# Substitutions in a nanobody directed against a Bacteroidota response regulator

The target was a response regulator from Bacteroidota, or possibly one domain of it.

Target sequence: MRTILLLEDDDAIREVIHLILEEENYNVISFRTVSDFSERDKSINADLFLLDVMLPDGSGLDVCEQIKSVQSTPILVMSAHASLKDIQSKCRPSNFIQKPFDIENLLKQIKAHLVQ

Starting nanobody (VHH) sequence: QVQLVESGGGLVQPGGSLRLSCAASGFDLRHYNGNWVRQPPGKGLEWVSGIRSVGGPTTYADSVEGRFTIIRDNDKKMVYLQMTSLKTEDTAVYYCAKDTIIITDTGVVYIPTGSEGQGTQVTVSS

Computed backbone of the complex, before any changes:
């Protein structure tokens, strides 16, 4: 069972993504803030990080940069307004997904990065 | 081929019961909300019942609450509508439909898609 860590502050978005990923037989651990994410049990082997850019206490791009400094795990970034150039200048995620998007598109991207 | 196929309709007396079935094929039912809608003779479509893809309560139109139950079976790729205490005003063609789930910058939006099936006729009369 693959493990996905989700960082998303909107309660409705977080709940829907969490539950749909669990239906796909992923183990999902979700966080609403950068602070909660930073305090996570780092012994958990994440197979993929799914990060929103805009968070109440910081940016998912800074989280992305921090993760990449210590591991090569795939990172998908969800963004409403950040340009591709801005995202890539801060962190080079495995891919980004522009809001608004169909949940099916997210599932396809996750599957593509977990095929091994 | 994405398909929703309705079945289980028939002729029934007032107070009777029926169970409608909706078979999904060509897509993953787990990623969509399910709905029943109906079209009474000579009238437009009206929503009957809904069930979310994951979690949350089932929902019903006031006119059917307490009498109808929507059921989802993801393993069999089925949505059902169990109807009891049927009334003459329940006479209609019944369709199942799905909602597309859109993640936006401010929340979750559900976009209904039309049924492509023929529906199933329910007739409640003496």
């Amino acid at each position: 069972m693959r493990t996905i860590l989700l960082l998303e502050d909107d309660d409705a978005i977080r709940e829907v993504i969490h539950l749909i990923l669990e239906e796909e037989n992923y183990n999902v651990i979700s966080f609403r803030t950068v602070s909660d994410f930073s305090e996570r049990d780092k012994s958990i082997n994440a197979d993929l990080f799914l990060l929103d850019v805009m968070l109440p206490d910081g940016s998912g791009l800074d989280v992305c940069e921090q993760i990449k400094s210590v591991q090569s795990t795939p990172i998908l970034v969800m963004s409403a307004h950040a340009s591709l150039k801005d995202i890539q200048s801060k962190c080079r995620p495995s891919n980004f997904i522009q809001k608004p998007f169909d949940i099916e598109n997210l599932l396809k991207q996750i599957k593509a990065h977990l095929v091994q | 081929q994405v398909q929703l196929v309705e079945s289980g309709g028939g002729l029934v007396q007032p107070g009777g019961s029926l169970r409608l079935s909706c078979a999904a094929s060509g897509f993953d039912l787990r990623h969509y909300n399910g709905n029943w809608v109906r079209q009474p003779p000579g009238k437009g479509l009206e929503w009957v019942s809904g069930i979310r893809s994951v979690g949350g309560p089932t929902t019903y139109a006031d006119s059917v609450e307490g009498r109808f139950t929507i059921i989802r079976d993801n393993d069999k790729k089925m949505v059902y509508l169990q109807m009891t205490s049927l009334k003459t005003e329940d006479t209609a063609v019944y369709y199942c439909a799905k909602d597309t789930i859109i993640i936006t910058d401010t929340g979750v939006v559900y976009i209904p898609t039309g049924s492509e099936g023929q529906g199933t006729q329910v007739t409640v009369s003496s």

All structures and effects described here were computed, and none was measured experimentally.

## 1. Variant I103Y/T106A

Nanobody Ile103 lay against target Ile13, Phe101 and Ile103 and shared a backbone hydrogen bond with Phe101, while nanobody Thr106 grazed target Asp10. Predicted affinity fell sharply, leaving the starting design as the baseline. The variant could not be placed reliably on the target, so its contacts were unknown. Tyrosine may have been too bulky for this hydrophobic site.

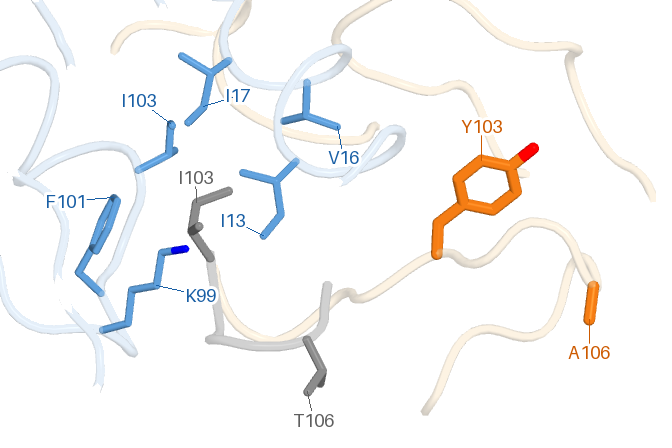
I103Y/T106A laid onto the starting pose near target Ile13, Phe101 and Ile103, with old side chains gray, new ones orange and target residues blue. Only one of the repeated predictions is pictured each time, with dashes for its possible hydrogen bonds; the description keeps to bonds found in a majority of the models.

## 2. Variant P112R/T113D

Neither Pro112 nor Thr113 of the nanobody made lasting contact with the target. The pair was expected to enhance affinity greatly and entered the baseline. The new charged residues did not engage the target either, so the contacts left the gain unexplained.

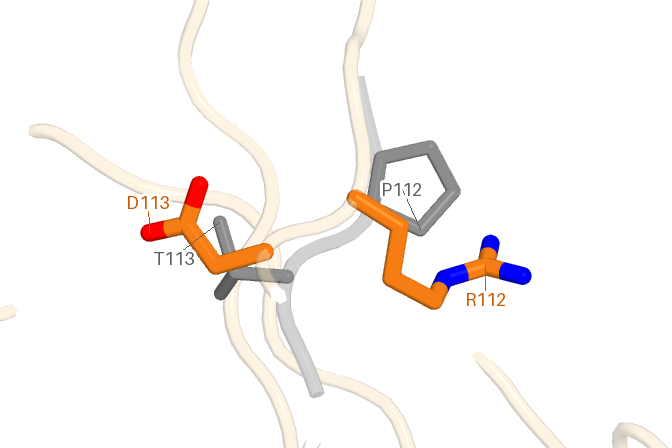
P112R/T113D, with no target residue near enough to be drawn.

## 3. Variant R30Y/T100I

Nanobody Arg30 formed a salt bridge with target Glu24 and a hydrogen bond to the Glu23 backbone; nanobody Thr100 brushed target Asp102. A large drop in predicted affinity followed. Tyr30 rested against Glu23 without either polar interaction, and Ile100 remained marginal. Losing a positive charge beside an acidic helix probably contributed, even though nanobody His31 gained packing against Glu24.

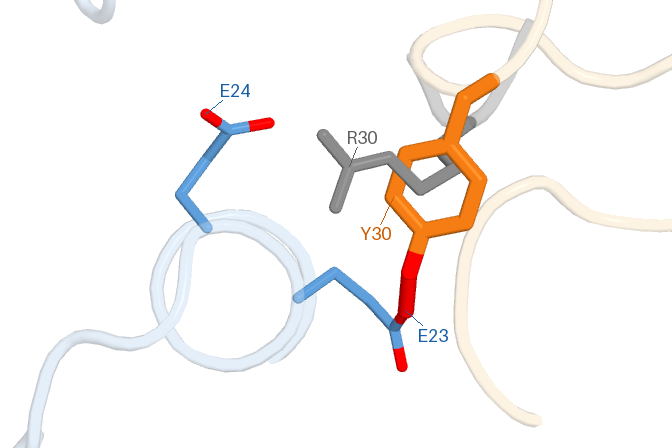
R30Y beside target Glu23 and Glu24.

## 4. Variant H31R/S53A

Nanobody His31 hydrogen-bonded to target Glu24 and Glu104 and leaned on Glu104 and Leu107, while nanobody Ser53 just reached target Ile20. The substitutions were expected to reduce affinity. Arg31 formed salt bridges with both glutamates but approached target Lys111, whose like charge may have offset them. Ala53 had no persistent contact.

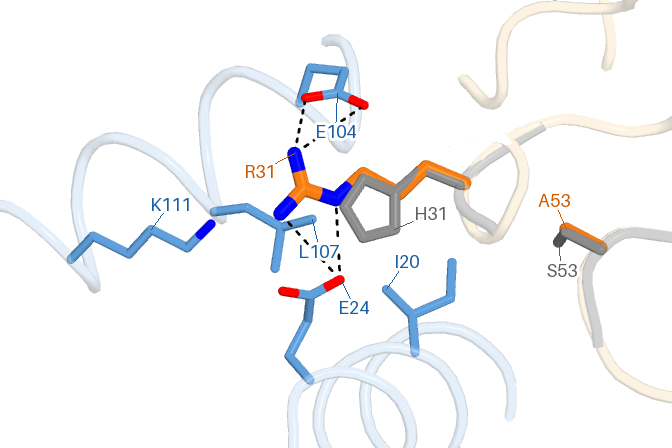
H31R/S53A with target Ile20, Glu24, Glu104, Leu107 and Lys111.

## 5. Variant I111E/G114V

Nanobody Ile111 and Gly114 had no stable partners on the target. Predicted affinity rose, and both substitutions were carried forward. Glu111 and Val114 likewise lacked partners, suggesting an indirect effect, perhaps on loop conformation.

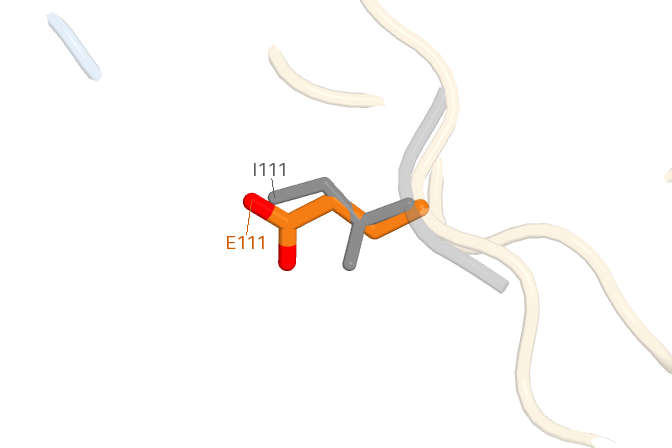
I111E, with no target residue within drawing range.

## 6. Variant Y32P/V108I

Nanobody Tyr32 rested on target Glu104, and nanobody Val108 on the target's helical Ala12, Ile13 and Val16. Replacing them lowered predicted affinity substantially. Ile108 kept the same partners, but Pro32 lost its contact. Nanobody His31 also stopped packing against Glu104, and nanobody Val54 against target Leu19 and Ile20. Proline may have distorted its loop, or the larger isoleucine may have shifted the nanobody.

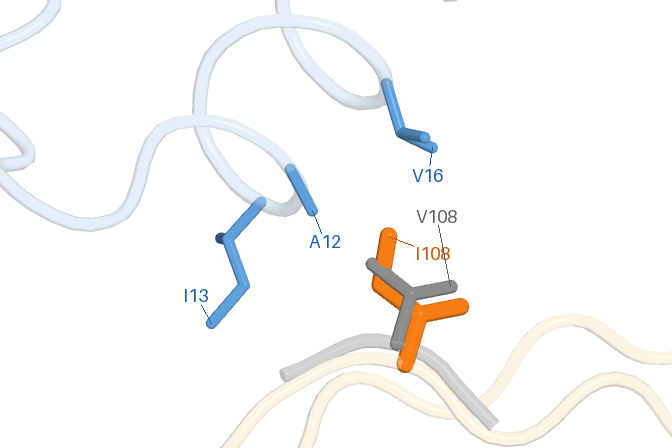
V108I with target Ala12, Ile13 and Val16.

## 7. Variant D28Y/T100I

Nanobody Asp28 sat near the like charge of target Glu24, and nanobody Thr100 skimmed target Asp102. Predicted affinity fell steeply. Tyr28 only grazed target Lys111, Ile100 still skimmed Asp102, and nanobody Val54 lost target Ile20. Any relief of repulsion was apparently outweighed, possibly by the cost of placing nonpolar isoleucine beside a carboxylate.

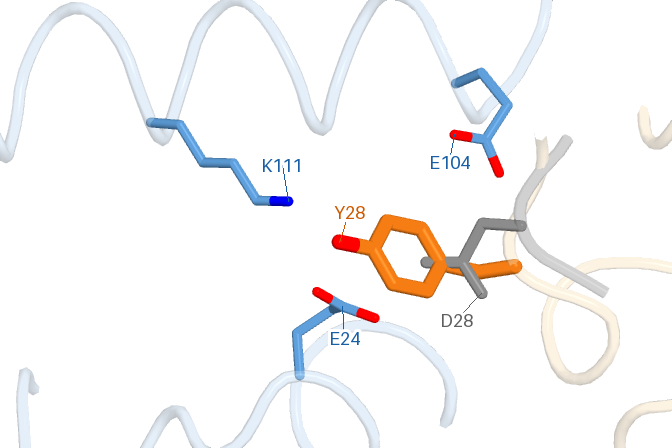
D28Y with target Glu24, Glu104 and Lys111.

## 8. Variant S53I/I101D

Nanobody Ser53 lightly touched target Ile20, while nanobody Ile101 met target Ile103 through packing and a backbone hydrogen bond. This variant was expected to reduce affinity severely. Ile53 now pressed against Ile20, and nanobody Arg30 gained a salt bridge with target Glu23. However, Asp101 gave up both links to Ile103 and lay against target Val16, while nanobody Val54 and Ile102 lost target Ile20 and Phe101, respectively. Desolvating a carboxylate on a hydrophobic surface was a likely penalty.

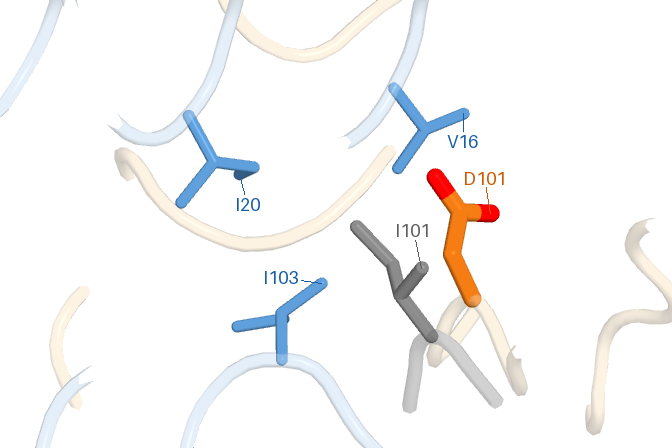
I101D near target Val16, Ile20 and Ile103.

## 9. Variant I101P/I103T

Nanobody Ile101 and Ile103 both contacted target Ile103, and the latter also reached target Ile13 and Phe101. Computed affinity was far below the baseline. Both backbone hydrogen bonds survived and Pro101 added target Val16, but Thr103 no longer reached target Ile103. Nanobody His31 shifted its packing from target Glu104 to Ile20, which nanobody Val54 lost. Backbone pairing thus seemed insufficient without a matching hydrophobic fit.

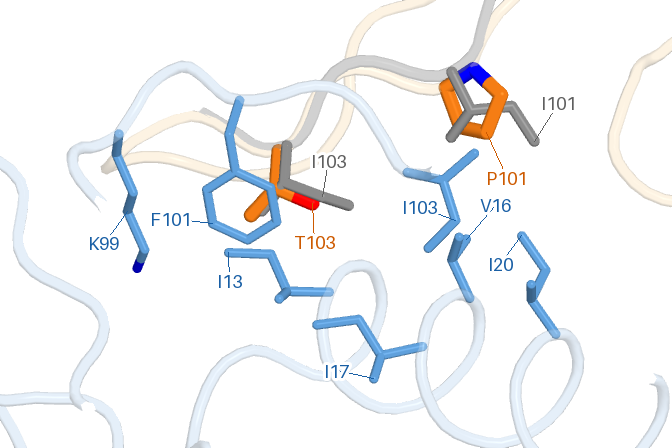
I101P/I103T among target Ile13, Val16, Ile20, Phe101 and Ile103.

## 10. Variant T100I/I101M

Nanobody Thr100 bordered target Asp102, and nanobody Ile101 paired with target Ile103. The predicted loss of affinity was large. Met101 retained that pairing and extended to target Val16 and Ile20, while nanobody Val54 lost Ile20, possibly through crowding. Ile100 gained nothing. All three variants containing T100I had fared poorly, although none isolated it.

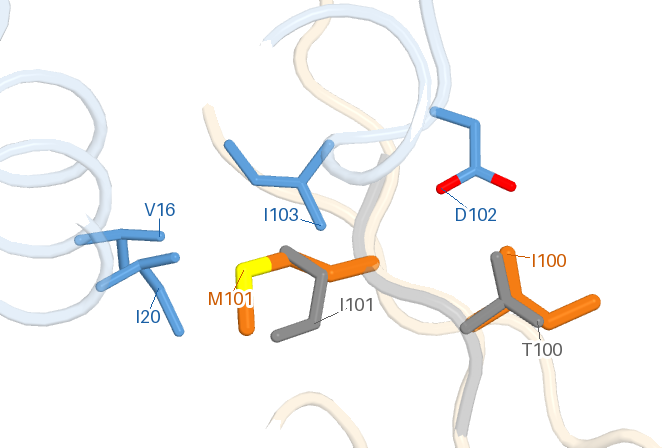
T100I/I101M with target Val16, Ile20, Asp102 and Ile103.

## 11. Variant H31R/S53A

This pair was tried again on the baseline containing I111E/G114V, where nanobody His31 engaged target Glu24, Glu104 and Leu107 and nanobody Ser53 grazed target Ile20. Once more, predicted affinity fell. Ala53 made no lasting contact, and Arg31 again gained salt bridges while nearing target Lys111, consistent with the same repulsion.

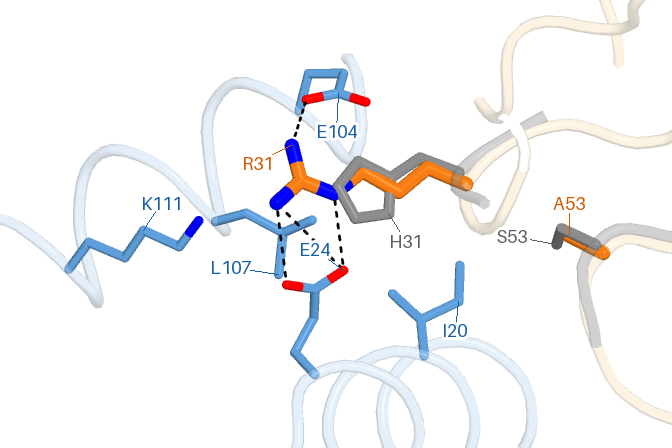
H31R/S53A alongside target Ile20, Glu24, Glu104, Leu107 and Lys111.

## 12. Variant V54M/I101V

Nanobody Val54 sat against target Leu19 and Ile20, and nanobody Ile101 against target Ile103. Together the substitutions were expected to reduce affinity greatly. Met54 added target Val16, and Val101 preserved both packing and backbone bonding, so lost partners could not account for the result. Side-chain shape may have mattered more than reach.

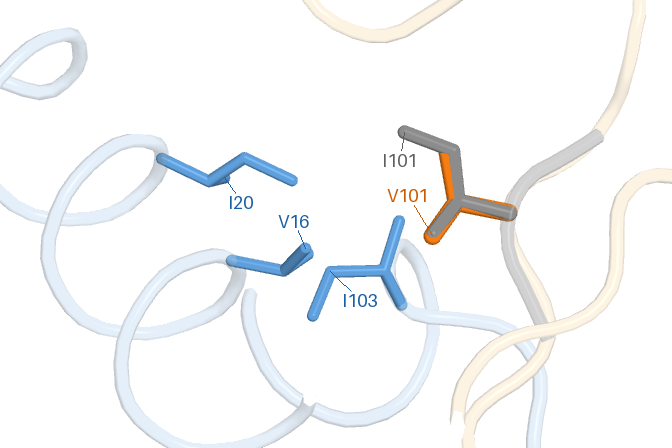
I101V with target Val16, Ile20 and Ile103.

## 13. Variant G34A/S53A

Nanobody Gly34 had no persistent target contact, and nanobody Ser53 only a glancing one with target Ile20. Predicted affinity increased, and the variant became the baseline. Neither alanine engaged the target consistently, so the benefit may have arisen within the nanobody. The result also implicated H31R in variants 4 and 11, unless G34A was masking a cost of S53A.

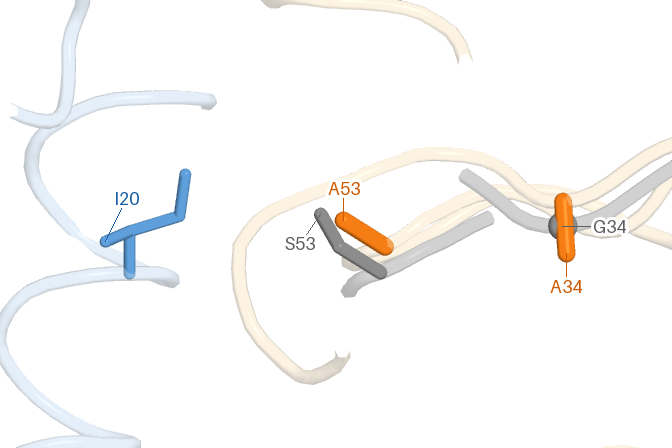
G34A/S53A with target Ile20.

## 14. Variant V54L/D105Y

Nanobody Val54 contacted target Leu19 and Ile20, while nanobody Asp105 lay on target Ala80. Modelled affinity declined. Leu54 additionally reached target Val16, Tyr105 stayed on Ala80, and nanobody His31 picked up Ile20. As with methionine, a longer residue at position 54 may have fitted the helix less well, though neither was tested alone.

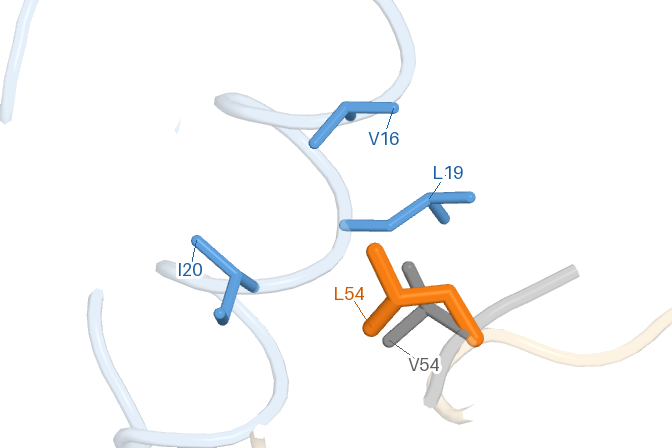
V54L beside target Val16, Leu19 and Ile20.

## 15. Variant I103L/G107L

Nanobody Ile103 nestled among target Ile13, Phe101 and Ile103, and nanobody Gly107 skirted target Asp10 and Ile13. The pair was expected to reduce affinity. Leu103 kept its packing and backbone bond with Phe101 but exchanged its other partners for target Ile17. Leu107 merely brushed Ile13, and nanobody Thr104 gained target Pro100. Leucine's different branching plausibly suited the site less well.

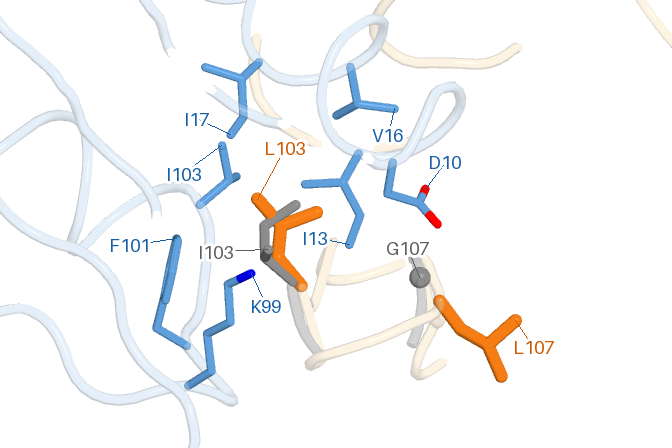
I103L/G107L with target Asp10, Ile13, Ile17, Phe101 and Ile103.

## The final design and the target's preferences

The best design was variant 13, which carried G34A/S53A/I111E/P112R/T113D/G114V. Its predicted affinity was far above that of the start, and its interface was modelled with confidence.

Final sequence: QVQLVESGGGLVQPGGSLRLSCAASGFDLRHYNANWVRQPPGKGLEWVSGIRAVGGPTTYADSVEGRFTIIRDNDKKMVYLQMTSLKTEDTAVYYCAKDTIIITDTGVVYERDVSEGQGTQVTVSS

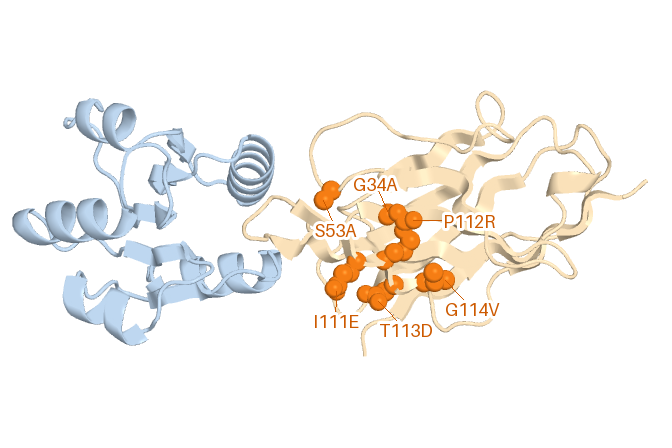
The whole final complex, with the target pale blue, the nanobody pale orange and side chains differing from the start as orange spheres.

The predictions favored a hydrophobic core of nanobody isoleucines at positions 101 to 103, with backbone bonds to target Phe101 and Ile103. Compact valines at 54 and 108 covered the target helix from Ala12 to Ile20. At the acidic edge formed by target Glu23, Glu24 and Glu104, the preferred nanobody residues were cationic Arg30, hydrogen-bonding His31 and aromatic Tyr32. Small, polar Thr100 was retained beside target Asp102.

Because substitutions came in pairs, individual preferences remained inferences. Within that limit, the predictions favored avoiding charge or altered shape at nanobody positions 101 and 103, longer side chains at 54, arginine at 31, proline at 32 and isoleucine at 100. Every predicted gain left the main contact residues intact and came from positions with little or no direct contact with the target.